Student: The target is the LlaJI restriction endonuclease: MIFLAIKKSYKSRLFDNLDFVIKNLKKIKNDYFKDHEKYLIQGLIDYLSWKSSNSNNVKLLTLKFEDYWEKMIEVYLNKNFENYIDDKIIWGDNPGFKFYKPDKLYVENNIAEKLENEMYRCFKVEFDHYCKVKDKIYIFDSKYFGNYDIGLNYKQLFYEYFLRQKYNKAIIVNGLLIPTNKKYSTKIHIDRTDLDGVKIIEHYINLEDVMDCAFDNRKLLKFN

The starting minibinder is: MTRRDRERLARERARLIAQGDAVYDEMYAQHDRGEEPTRDTLRKLFVVVFLFVANLDEVARLSQ

Tutor: Every structure and binding effect here is predicted, and none is measured.

Student: Binder Asp21, in the first helix, has no steady contact with the target. Would aspartate 21 to glutamate give a stronger or weaker predicted binder?

Tutor: Weaker. The mutant has no reliable placement on the target. Glutamate keeps the charge and only adds length, and the contacts don't explain the loss.

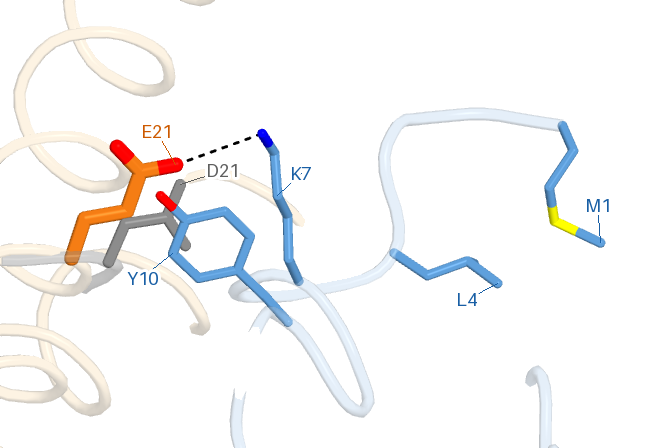
Aspartate 21 to glutamate near target Met1, Leu4, Lys7 and Tyr10, with the old side chain gray, the new one orange and target residues blue. In every panel, a dashed line is a polar contact in that particular model; the text goes by what most predictions agree on, which may be fewer bonds.

Student: Binder Arg43, in the second helix, forms salt bridges with target Glu208 and Asp212 and touches Met211 and Phe215. Briefly: arginine 43 to phenylalanine and predicted binding?

Tutor: Impairs it. The binding arrangement becomes uncertain. A neutral ring probably cannot replace a positive charge beside those acids.

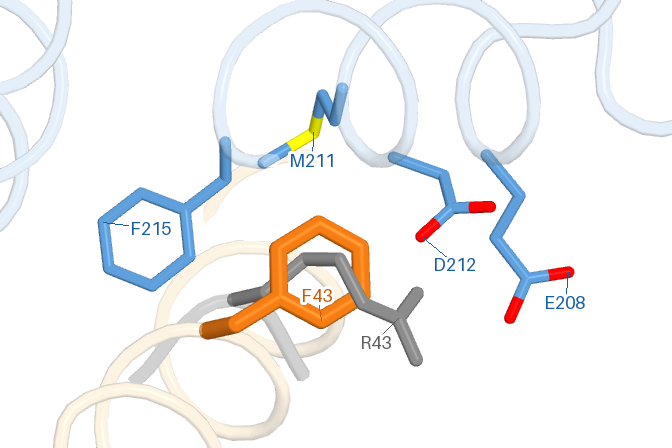
Arginine 43 to phenylalanine, with target Glu208, Met211, Asp212 and Phe215.

Student: Binder Phe46 sits among target Leu40, Gly43, Leu44, Phe65, Met72 and Met211, while binder Val47 touches target Leu207 and Glu208. Is predicted complex formation favoured or disfavoured by phenylalanine 46 to methionine with valine 47 to tyrosine?

Tutor: Disfavoured. No dependable complex emerges, and this mutant alone cannot tell us which edit is responsible.

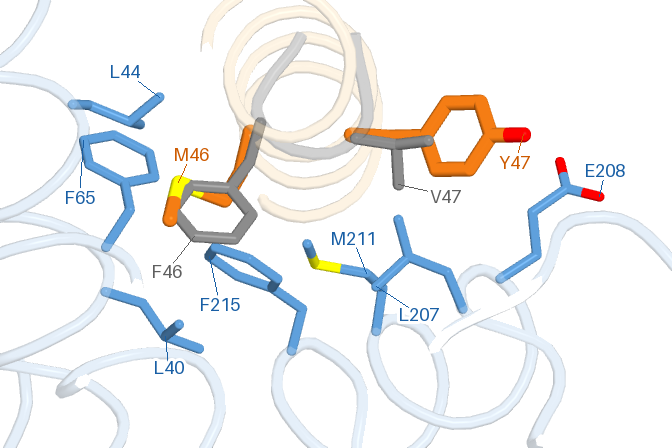
Phenylalanine 46 to methionine and valine 47 to tyrosine, with target Leu40, Leu44, Phe65, Leu207 and Met211.

Student: Back at binder Asp21, which lacks a steady partner, is aspartate 21 to asparagine a predicted upgrade over the working design?

Tutor: No, it's a downgrade, again with uncertain placement. Lengthening the side chain and removing its charge both fare worse, for reasons the contacts don't reveal.

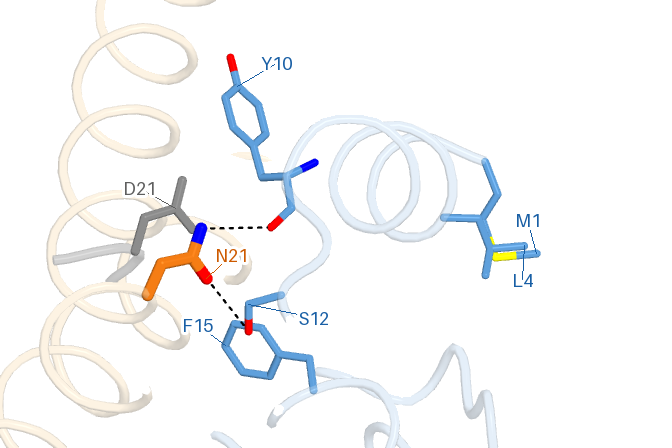
Aspartate 21 to asparagine, with target Met1, Leu4, Tyr10, Ser12 and Phe15.

Student: Binder Leu45 rests against target Leu44. What is the expected affinity change for leucine 45 to arginine?

Tutor: A decrease, with no trustworthy docking. A charged group is probably a poor replacement in a hydrophobic contact. The starting sequence remains the working design.

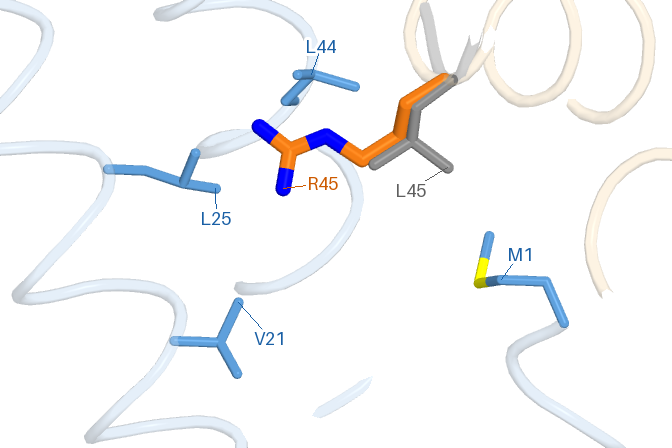
Leucine 45 to arginine, laid onto the earlier design's pose, with target Met1, Val21, Leu25 and Leu44.

Student: Binder Val47 touches target Leu207 and Glu208. Would valine 47 to tyrosine alone give a stronger or weaker predicted binder?

Tutor: Stronger, and it joins the working design. The tyrosine keeps both partners and reaches target Met211, although binder Arg43 loses its salt bridge to target Glu208. The larger ring probably covers more hydrophobic surface. This also casts suspicion on the methionine in the earlier pair.

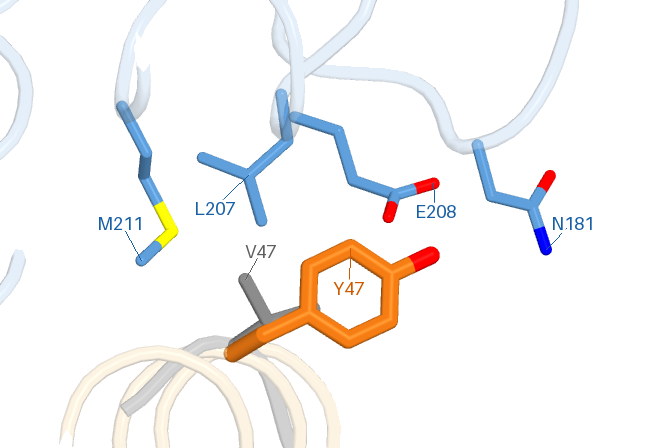
Valine 47 to tyrosine, with target Asn181, Leu207, Glu208 and Met211.

Student: Binder Asp57 now has a salt bridge with target Lys59 and touches Thr62. Briefly: aspartate 57 to serine and predicted binding?

Tutor: Improves it greatly, so the serine is carried forward. It hydrogen-bonds to target Thr62 and contacts Phe145. A small, neutral hydroxyl may cost less to bury here than a carboxylate, outweighing the lost salt bridge.

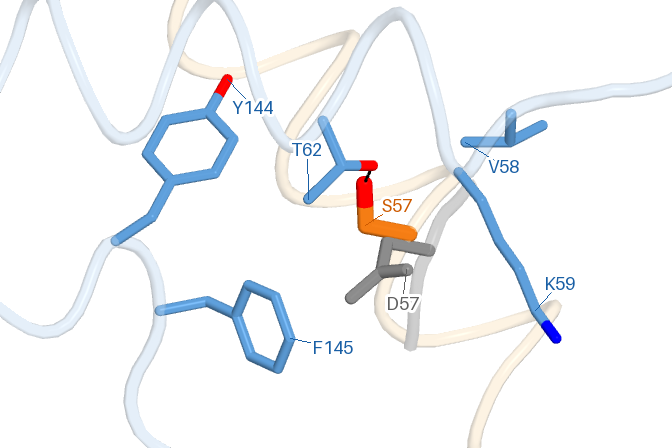
Aspartate 57 to serine, with target Val58, Lys59, Thr62, Tyr144 and Phe145.

Student: In the working design, binder Tyr28 has no steady partner, and Glu36, in the binder's loop, touches target Ile28 and Tyr32. Is predicted complex formation favoured or disfavoured by tyrosine 28 to arginine with glutamate 36 to proline?

Tutor: Disfavoured. The binder moves, and the arginine meets target Phe20, but the proline only grazes Ile28. Lost loop contact or a stiffer backbone could be responsible, though neither edit is isolated.

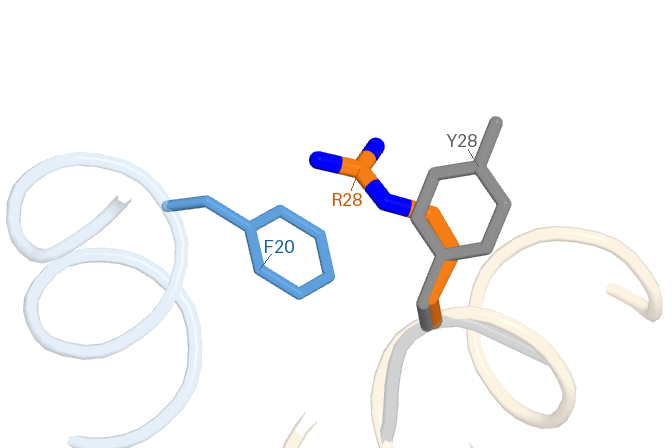
Tyrosine 28 to arginine beside target Phe20, with the old binder laid onto the new pose.

Student: Binder Ser63, near the chain's end, makes no lasting target contact. Is serine 63 to arginine a predicted upgrade?

Tutor: No, it's a sideways move, and it is not kept. The binder repositions, but the arginine finds no partner either, which probably explains the lack of benefit.

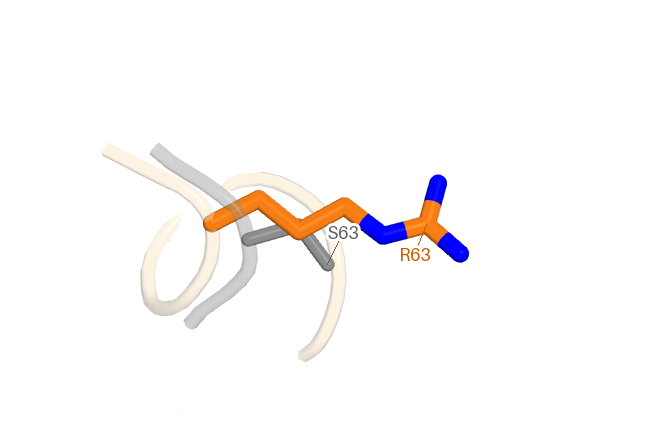
Serine 63 to arginine, with no target residue close enough to draw.

Student: Binder Phe46 currently nestles against target Leu40, Leu44, Phe65, Met72 and Met211. What is the expected affinity change for phenylalanine 46 to methionine alone?

Tutor: A large decrease. The binder shifts, and of those partners the methionine retains only the leucines. A slim, flexible chain apparently cannot fill this hydrophobic pocket as the ring does.

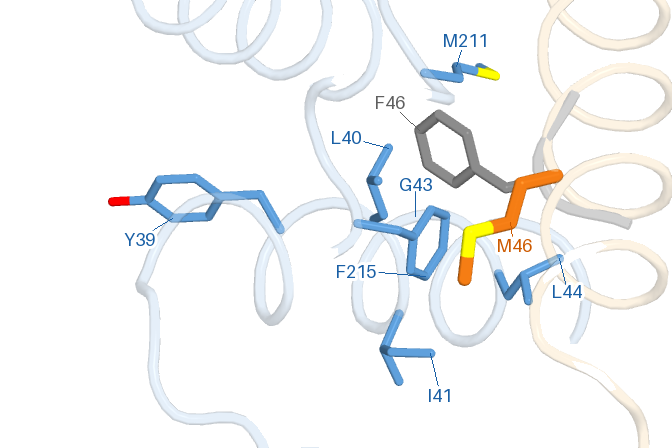
Phenylalanine 46 to methionine, with target Leu40, Ile41, Leu44, Met211 and Phe215.

Student: Binder Val53 touches target Tyr47, Leu61, Phe65 and Tyr144, while binder Tyr28 has no steady partner. Would tyrosine 28 to leucine with valine 53 to threonine give a stronger or weaker predicted binder?

Tutor: Neither; it is comparable, and the working design stands. The leucine reaches target Phe20. The threonine, shaped much like valine, loses target Tyr144 but hydrogen-bonds to target Tyr47. Gains and losses may cancel.

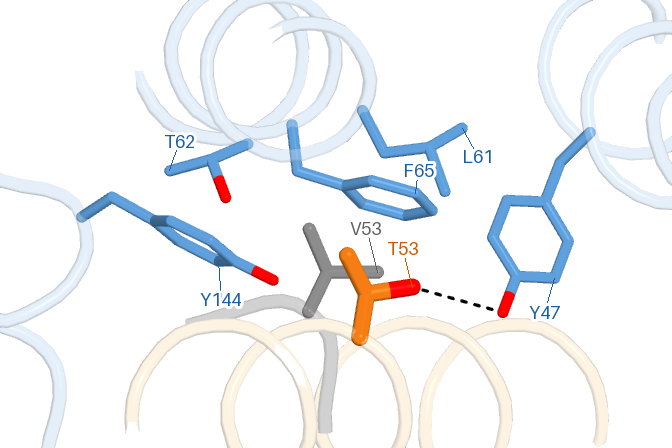
Valine 53 to threonine, with target Tyr47, Leu61, Thr62, Phe65 and Tyr144.

Student: Briefly: tyrosine 28 to leucine alone, at that same unengaged position, and predicted binding?

Tutor: Impairs it. The leucine again meets target Phe20, but the binder moves and its Phe46 loses target Phe65. That may outweigh the new contact, and the comparison suggests that threonine offset a cost in the previous mutant.

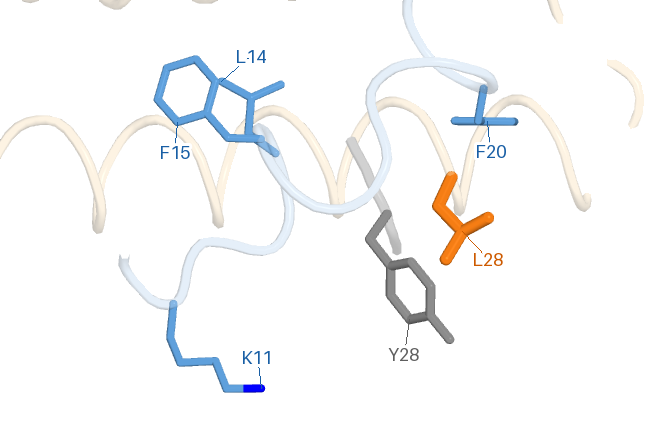
Tyrosine 28 to leucine, with target Lys11, Leu14, Phe15 and Phe20.

Student: With binder Tyr28 still unengaged and Glu36 against target Ile28 and Tyr32, is predicted complex formation favoured or disfavoured by tyrosine 28 to glutamine with glutamate 36 to proline?

Tutor: Disfavoured. The binder shifts, with the glutamine just brushing target Phe20 and the proline just brushing Ile28. Both proline mutants lose ground, which makes it a suspect, but both also change position 28.

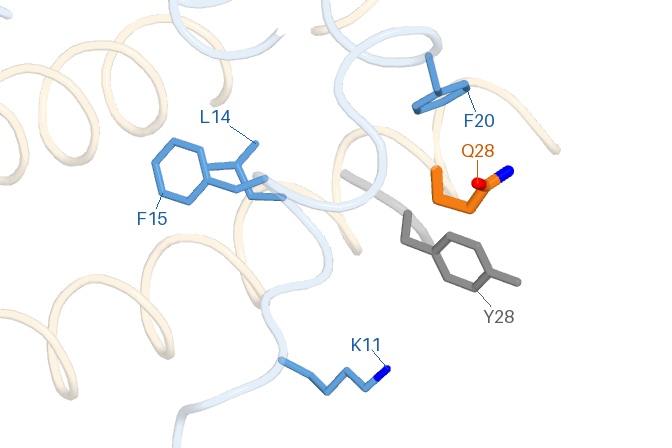
Tyrosine 28 to glutamine, with target Lys11, Leu14, Phe15 and Phe20.

Student: Binder Phe46 fills the pocket around target Leu40, Phe65 and Met72, and binder Val53 lies against target Tyr47, Leu61, Phe65 and Tyr144. Is phenylalanine 46 to tyrosine with valine 53 to methionine a predicted upgrade?

Tutor: No, it's a large downgrade, with no credible bound arrangement. A buried hydroxyl at 46 or crowding at 53 could be the cause, and this pair cannot separate them.

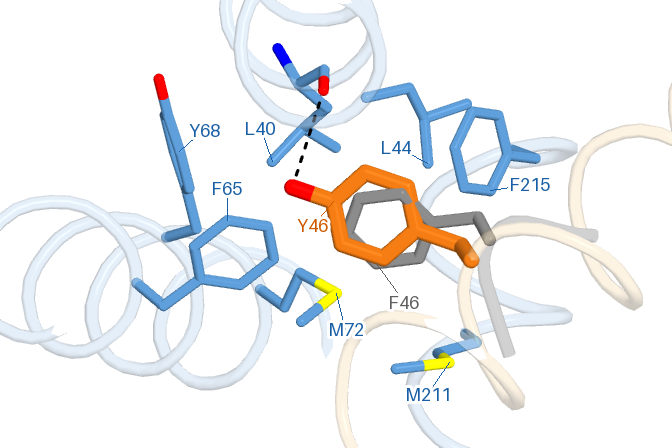
Phenylalanine 46 to tyrosine, with target Leu40, Leu44, Phe65, Tyr68, Met72 and Met211.

Student: Binder Val49 touches target Leu44, Tyr47 and Phe65, and binder Tyr28 remains without a partner. What is the expected affinity change for tyrosine 28 to arginine with valine 49 to alanine?

Tutor: An increase, and both edits enter the working design. The arginine lies against target Phe20, and the alanine keeps target Tyr47 and Phe65 while releasing Leu44. Binder Asp21 and Tyr24 gain hydrogen bonds to target Ser12 and Asn17, respectively. The smaller side chain may let the helices settle better, but neither edit can be credited alone.

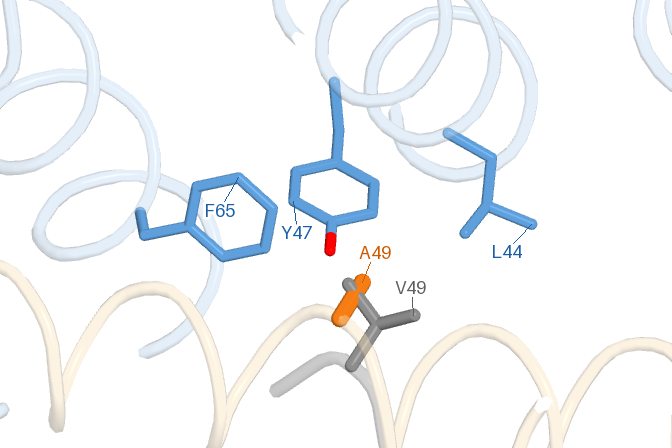
Valine 49 to alanine, with target Leu44, Tyr47 and Phe65.

Student: Binder Ala54 touches target Tyr144 and shares a backbone hydrogen bond with it. Would alanine 54 to phenylalanine give a stronger or weaker predicted binder?

Tutor: Much weaker. The ring reaches target Gly146, Pro179, Thr180, Asn181 and Leu207, but the bond to Tyr144 disappears, as does binder Asp21's bond to target Ser12. The bulk probably pries the binder from its close fit, despite the new contacts.

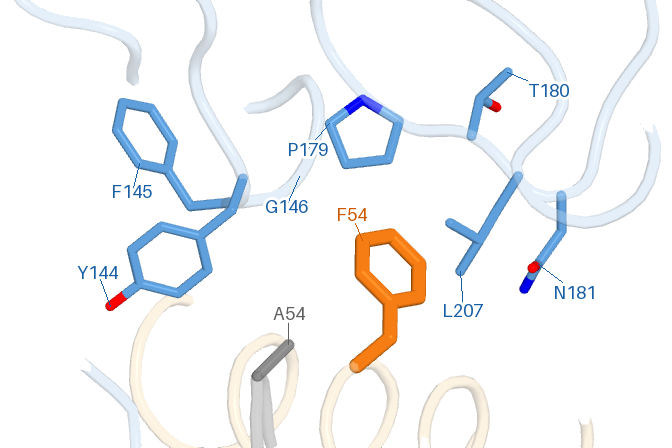
Alanine 54 to phenylalanine, with target Tyr144, Gly146, Pro179, Thr180, Asn181 and Leu207.

Student: Which design comes out best overall?

Tutor: The one carrying valine 47 to tyrosine, aspartate 57 to serine, tyrosine 28 to arginine and valine 49 to alanine. It has a confidently modelled interface and is predicted to bind far better than the start.

Its sequence is: MTRRDRERLARERARLIAQGDAVYDEMRAQHDRGEEPTRDTLRKLFYVAFLFVANLSEVARLSQ

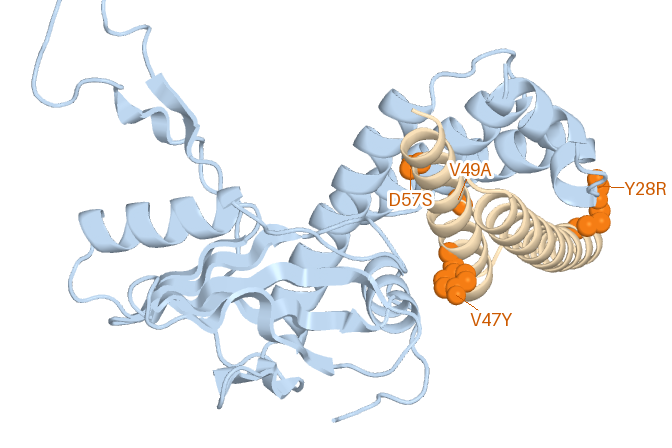
The whole final complex, with the target pale blue, the binder pale orange and side chains that differ from the start as orange spheres.

Student: What does this target want from a binder?

Tutor: The predictions favour a hydrophobic face on the binder's second helix. Phe46 fills the pocket around target Leu40, Phe65 and Met72, with Leu45 and Val53 nearby and binder Tyr47 covering target Leu207 and Met211. Binder Phe50, never varied, also contacts this surface extensively. Small residues suit the close approaches: alanine at 54, serine at 57 beside target Thr62, and alanine at 49, at least alongside arginine at 28.

Around that core, they favour binder Arg43 facing target Glu208 and Asp212, and binder Asp21, which ends up paired with target Ser12 and Arg13. They argue against methionine at 46, arginine at 45, phenylalanine at 43 or 54, glutamate or asparagine at 21, leucine alone at 28 and, less certainly, proline at 36.